The target was a DUF1799 domain-containing protein from Ascidiaceihabitans.

Target sequence, possibly a single domain: MIVWAEHIPAFHAFLAVCGQWRAFEVDGRIVPIALDYTAARAGLKLAGIKIKPKVWADLQTIELAALKAMREKLK

Starting nanobody, numbered sequentially along the chain: QVQLVESGGGPVEAGGSLRLSCAASGRTDSIKAMAWFRQAPGKEREFLSVLLWEYNIISIADSVKGRFTMSRDPAKITVYLQMNGLKPEDTAVYYCAAFLSPNYYGAVLPERYDDWGQGTQVTVSS

Here is the predicted structure of the unmutated complex.
């Protein structure tokens, strides 16, 4: 996925929180499901990043792209 | 301890194109992101683009949007910068850098990058 200028605020928010995944362990493999939004909100607050509704929607688009890439690696 | 080798720079006429390559070697499985920066004489190092390796997400600086694109060869731990519509103001040393931190925050900032290539000169003549 390529992040364009209109998605830059969401990309910066993603960088701050992209270590906070909800995941299941299946047969010794970690399978990510979604960002942990509670942990992500805490990370955004500590980083001083304020998120408007459009930026939040763009962040979820980035989240889905990241999940797709991580799941492809598990194949 | 990632070694980076840039190639593909050189002289080019205004309006022309170049494709830069950056090949990583060493502890490449530690790489979280790879990025392109440039530094013109007398100026600060400028962020151009970053690729988040495990997520396959690319961000491109607004100043070069529409002219520069970034890509990778996942089999070789290599990234590319395709530069089109080159202008004299694009004249700079172009650097590849590797981000090894487990935390991506600040992956657009040059001070957060652990390993750097030696740079490749791009000179755009009018």
């Amino acid at each position: 996925m390529i992040v364009w200028a209109e998605h830059i605020p969401a990309f910066h928010a993603f960088l701050a929180v992209c270590g906070q995944w909800r995941a299941f362990e299946v047969d010794g493999r970690i399978v990510p499901i979604a960002l942990d939004y509670t942990a992500a909100r805490a990370g955004l607050k500590l980083a001083g990043i304020k998120i408007k509704p459009k930026v939040w929607a763009d962040l979820q688009t980035i989240e889905l792209a990241a999940l797709k890439a991580m799941r492809e690696k598990l194949k | 301890q990632v070694q980076l080798v840039e190639s593909g720079g050189g002289p080019v006429e205004a309006g022309g194109s170049l494709r830069l390559s950056c090949a990583a070697s060493g502890r490449t499985d530690s790489i979280k992101a790879m990025a392109w920066f440039r530094q013109a004489p007398g100026k600060e190092r400028e962020f151009l683009s970053v690729l988040l390796w495990e997520y396959n997400i690319i961000s491109i600086a607004d100043s070069v949007k529409g002219r520069f694109t970034m890509s990778r060869d996942p089999a070789k731990i290599t990234v590319y910068l395709q530069m089109n519509g080159l202008k004299p103001e694009d004249t700079a040393v172009y650097y590849c850098a590797a981000f090894l931190s487990p935390n991506y925050y600040g992956a657009v900032l040059p001070e957060r990058y652990d390993d750097w290539g030696q740079g490749t000169q791009v000179t755009v003549s009018s």

All structures and binding effects described here were computed, and none was measured.

The Y55L+S59I variant, built from the starting design, was predicted to be a far weaker binder. In the nanobody's CDR2, Y55 had rested against target F14, C18, W21, A66 and M70, hydrogen bonding to W21 and the C18 backbone, while S59 met target F11. Leucine may have been too small to replace that ring, but the variant had no reliable pose to check, and the starting design remained the working design.

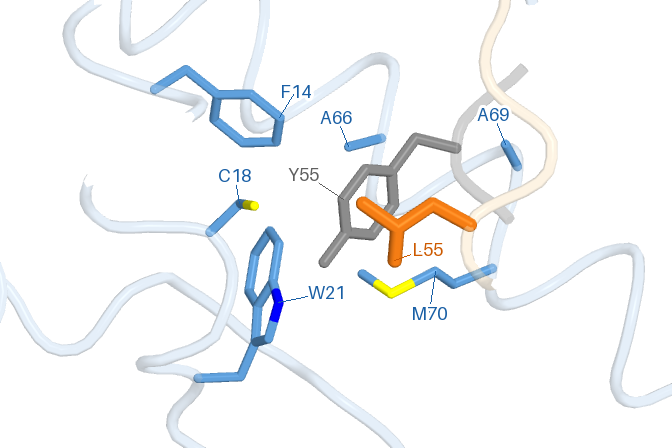
Y55L near target F14, C18, W21 and M70, with the old side chain in gray, the new one in orange and target residues in blue. These views use one predicted model apiece and draw its polar contacts as dashes; the text counts only contacts that most of the models share.

With Y55F+N103F, predicted binding dropped sharply. Phenylalanine kept the ring at 55 but removed its hydrogen-bonding hydroxyl, and it added bulk in CDR3, where N103 had only grazed target L15. No convincing complex emerged, and either mutation could have been responsible.

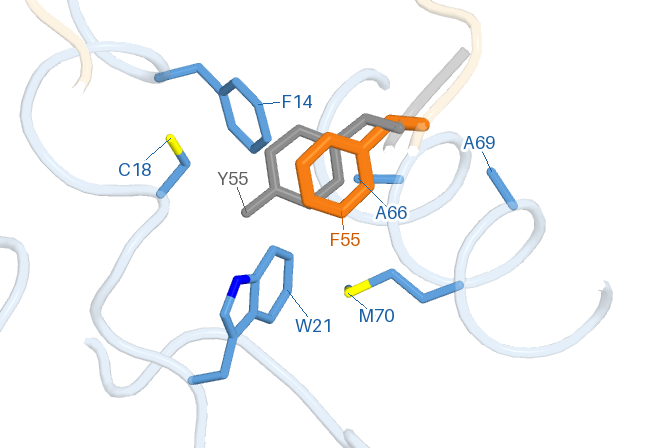
Y55F overlaid on the earlier design's pose, near target F14, C18, W21 and M70.

Set against the working design, Y104F+A107F came out much worse in the prediction. In CDR3, Y104 had leaned on target L15 and C18, and A107 had brushed L15. A large ring in place of alanine might have crowded that spot, though the binder's placement was too uncertain to say.

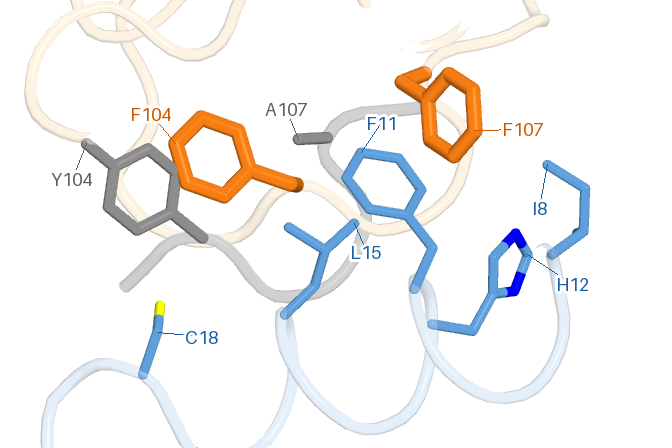
Y104F+A107F beside target F11, H12, L15 and C18.

With I58Y+A107L, the modelled association deteriorated badly. Binder I58 had paired its backbone with target M1 and V3, like a neighboring strand in a sheet, and laid its side chain on I2. Both replacements were bulkier, and this second enlargement of A107 again gave no dependable pose.

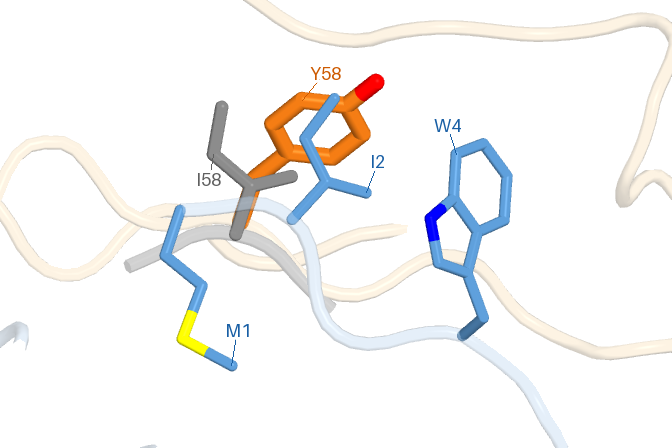
I58Y overlaid on the earlier design's pose, next to target M1, I2 and W4.

For L52W+Y105R, the computed verdict was strongly unfavorable. Binder L52 had sat among target F11, F14 and L15, while Y105 covered L15, A16 and A47 and made a backbone hydrogen bond to L15. An oversized tryptophan or a charged arginine could each have upset these nonpolar contacts, but no trustworthy pose showed which.

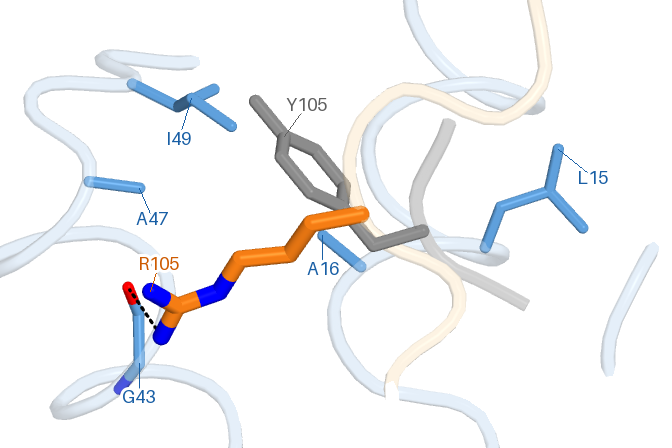
Y105R near target L15, A16, A47 and I49.

The expected effect of L52P+I57L was much weaker binding, again without a well-defined complex. Binder I57 had shared target F11 and F14 with L52 and also reached A66. Proline could have distorted the CDR2 backbone, and leucine branches differently from isoleucine, so either might have spoiled the fit.

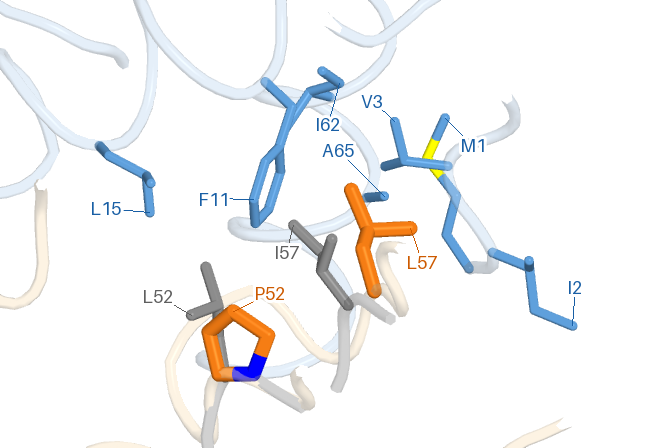
L52P+I57L overlaid on the earlier design's pose, near target V3, F11, L15 and I62.

The Y105L+V108L variant was predicted to be the stronger binder, and it became the working design. L105 kept the contacts with target L15 and A16 but gave up the tyrosine's contact with A47 and its backbone hydrogen bond. At 108, valine had met target H12, whereas leucine met L15. Gathering aliphatic side chains around that nonpolar target residue plausibly outweighed the losses.

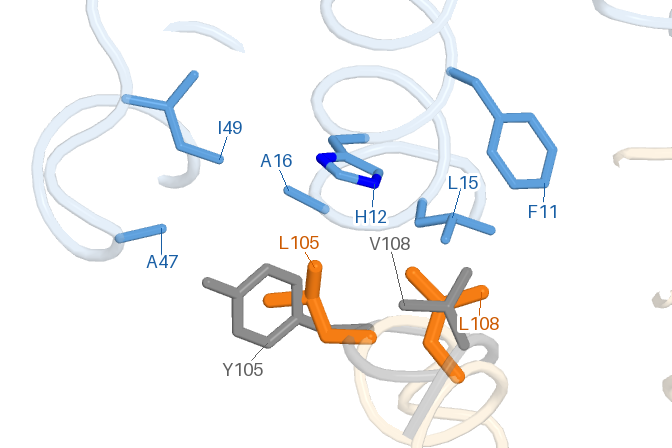
Y105L+V108L beside target H12, L15, A16 and A47.

With I58M+L105I, predicted binding went down. M58 preserved the backbone pairing with target M1 and V3 and the contact with I2, and binder I57 even picked up target A65. I105, however, only skimmed target L15 and A16. That suggested isoleucine's shape reached this patch less well than leucine's, although a cost from methionine could not be excluded.

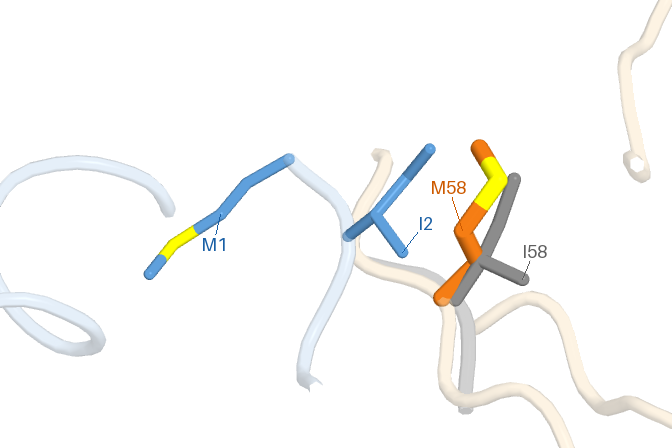
I58M next to target M1 and I2.

Compared with the working design, E54Q+S59K was modelled as far worse. Binder E54 had made only glancing contact with target A69 and M70, so glutamine looked like a mild change. Lysine at 59 brought a charge toward target F11 and seemed the likelier problem, though no credible pose supported that reading.

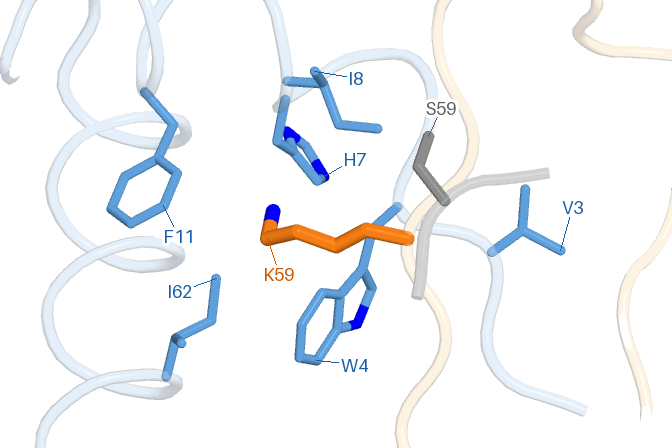
S59K near target V3, W4, I8 and F11.

With N56D+L108R, the association appeared much weaker in the prediction, and the binder had no clear placement. N56 had bonded to target M1 through its backbone, which aspartate could in principle also do. Arginine replaced the leucine lying against target L15, where a charge would probably be hard to accommodate.

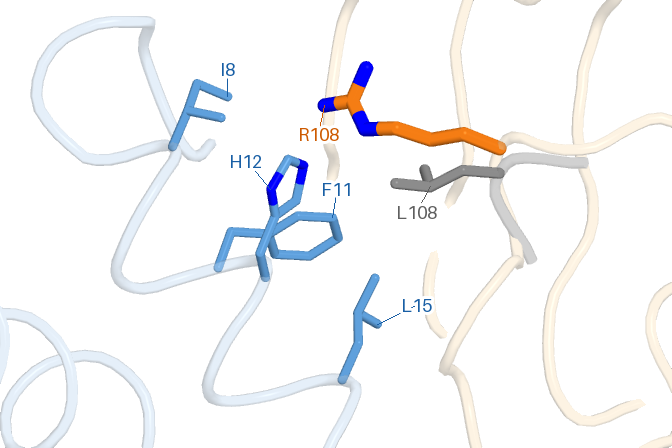
L108R overlaid on the earlier design's pose, near target F11, H12 and L15.

Looking at E54K+I58P, the predicted verdict was heavily unfavorable. Lysine reversed the charge at a position hardly touching the target. Proline lacks a backbone NH, so it could not have fully reproduced the pairing of I58 with target M1 and V3. That was a plausible cause, but the complex was too uncertain to inspect.

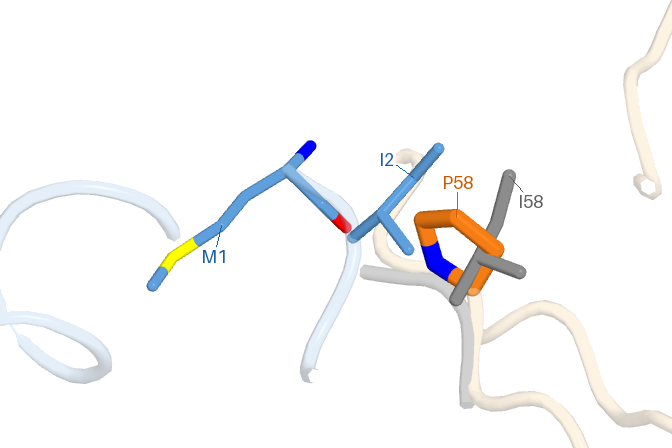
I58P next to target M1 and I2.

The computed effect of E54L+Y55F was stronger binding, and both mutations entered the working design. L54 settled against target M70, which glutamate had only brushed. F55 lost the hydrogen bonds to target C18 and W21 but still contacted both, along with F14, A66 and M70. Nonpolar packing therefore seemed sufficient here, and the earlier loss with Y55F+N103F may have come from N103F or the different background.

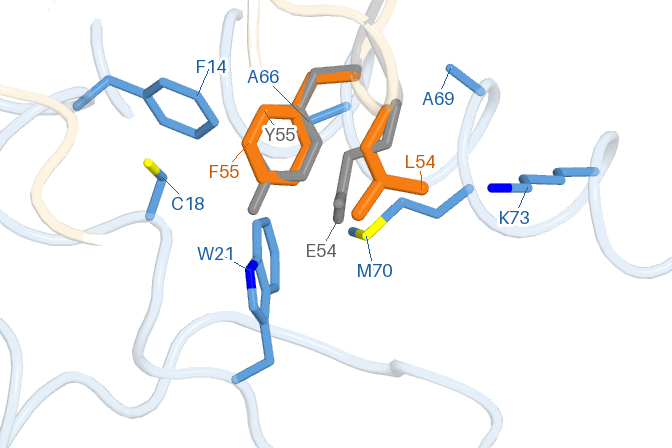
E54L+Y55F beside target F14, C18, W21, A66 and M70.

The L54Y+I57M variant, built on that design, was predicted to be a much weaker binder. Y54 kept target M70 and added K73, while M57 added V3, I62 and A65 to the contacts isoleucine had made. Meanwhile, binder F55 lost target W21. The larger side chains may have displaced that ring, but the contacts did not clearly explain so large a drop.

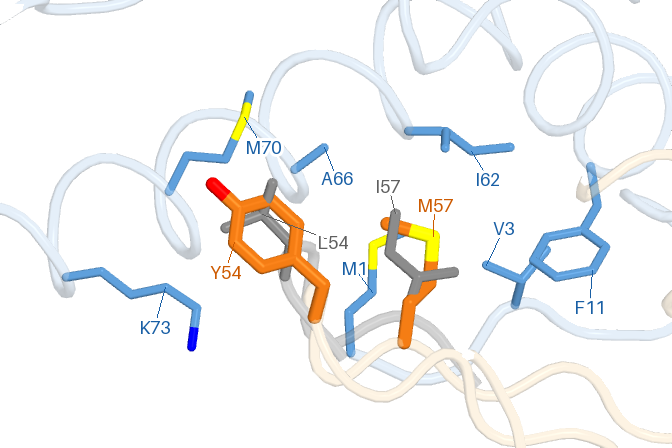
L54Y+I57M near target V3, F11, I62, M70 and K73.

With S59L+Y104M, predicted binding went up, and the pair was carried forward. L59 reached target V3 as well as F11, and M104 retained the tyrosine's contacts with target L15 and C18. Nearby, framework residue I60 gained a backbone hydrogen bond with target V3 and packed against W4. Leucine may have filled space that serine left empty and helped extend the strand pairing, though methionine could also have contributed.

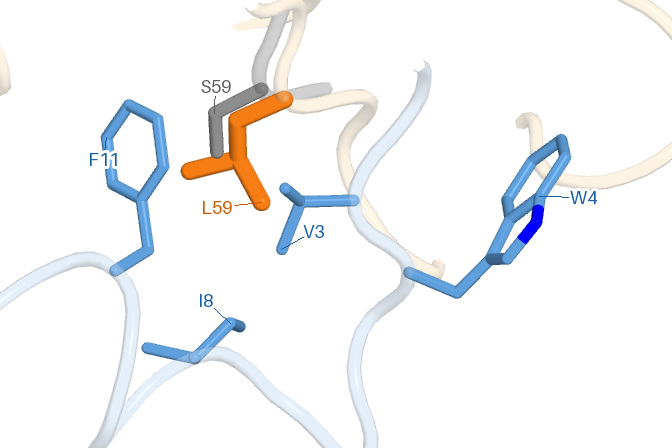
S59L beside target V3, W4, I8 and F11.

Relative to the new working design, F55Y+I58D was computed to be worse. Y55 kept the ring's contacts and recovered the hydrogen bond to the target C18 backbone. D58, though, made no lasting contact, losing both the pairing with target M1 and V3 and the packing on I2, which binder I60 also let go. Aspartate is charged and a poor strand former, which probably made it ill suited to this edge.

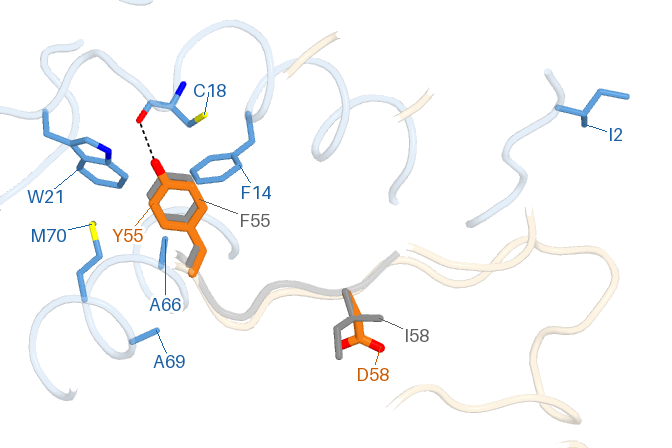
F55Y+I58D near target I2, F14, C18, W21 and M70.

With L105A+L108Y, the modelled association weakened greatly. A105 lost target A16 and scarcely reached L15, while Y108 kept L15 and added H12. Binder I60 also lost its backbone bond to target V3. Alanine likely left the patch undercovered, and the bulky tyrosine may have shifted the binder.

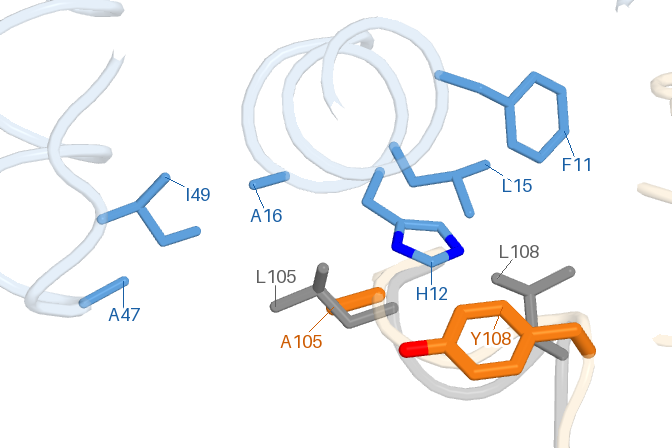
L105A+L108Y beside target H12, L15 and A16.

For F55Y+L59I, the predicted verdict was very unfavorable. Y55 regained its hydrogen bonds to target C18 and W21, and I59 still touched target V3 and F11. Yet binder I60 lost its contact with target I2 and its backbone bond to V3. Isoleucine's branching close to the backbone may have disturbed this pairing, and the restored hydroxyl was not enough to rescue the variant.

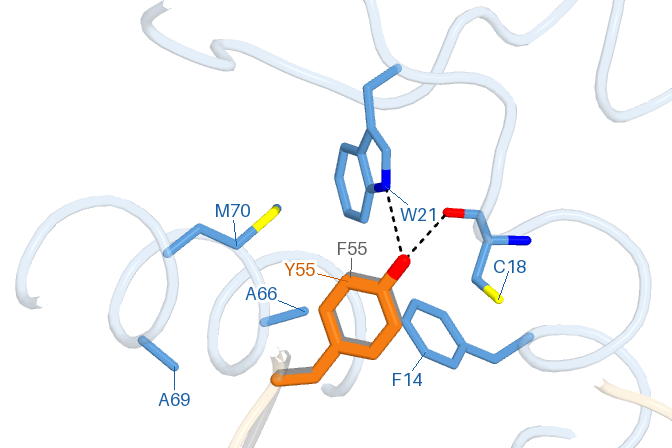
F55Y near target F14, C18, W21 and M70.

The best design overall carried E54L+Y55F+S59L+Y104M+Y105L+V108L. It had a confidently modelled interface and was predicted to bind far better than the starting nanobody.

Final sequence: QVQLVESGGGPVEAGGSLRLSCAASGRTDSIKAMAWFRQAPGKEREFLSVLLWLFNIILIADSVKGRFTMSRDPAKITVYLQMNGLKPEDTAVYYCAAFLSPNMLGALLPERYDDWGQGTQVTVSS

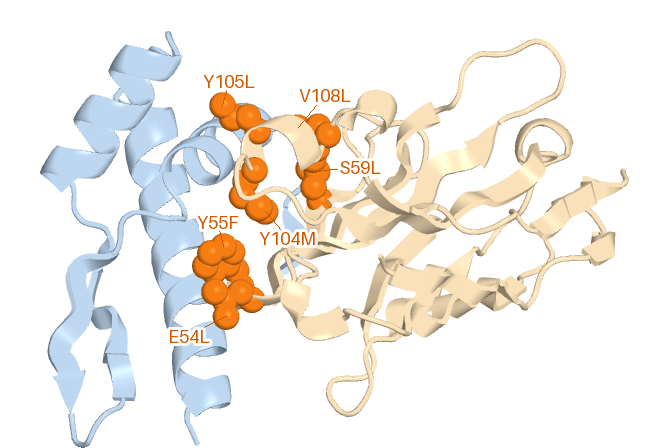
The final complex, with the target in pale blue, the binder in pale orange and side chains that differ from the start as orange spheres.

Since mutations came in pairs, the preferences at single positions were inferences. On the target's helical surface, the predictions favored well-fitted nonpolar side chains: binder V50, L52 and I57 around target F11, an aromatic ring at 55 among F14, C18, W21, A66 and M70, and leucine at 54 against M70. The ring did not appear to need a hydroxyl. In CDR3, they favored M104, L105 and L108 clustered on target L15.

Along the target's N-terminal strand, the predictions favored backbone pairing through binder N56, I58 and I60, with isoleucine kept at 58 and leucine at 59 against target V3 and F11. Framework K65 also retained its salt bridge to target E6. They disfavored variants with charges at 58, 59, 105 or 108, proline at 52 or 58, extra bulk at 52, 103 or 107, or alanine or isoleucine at 105. Extra contacts and hydrogen bonds did not improve predicted binding when the ring's packing or the strand pairing suffered alongside them.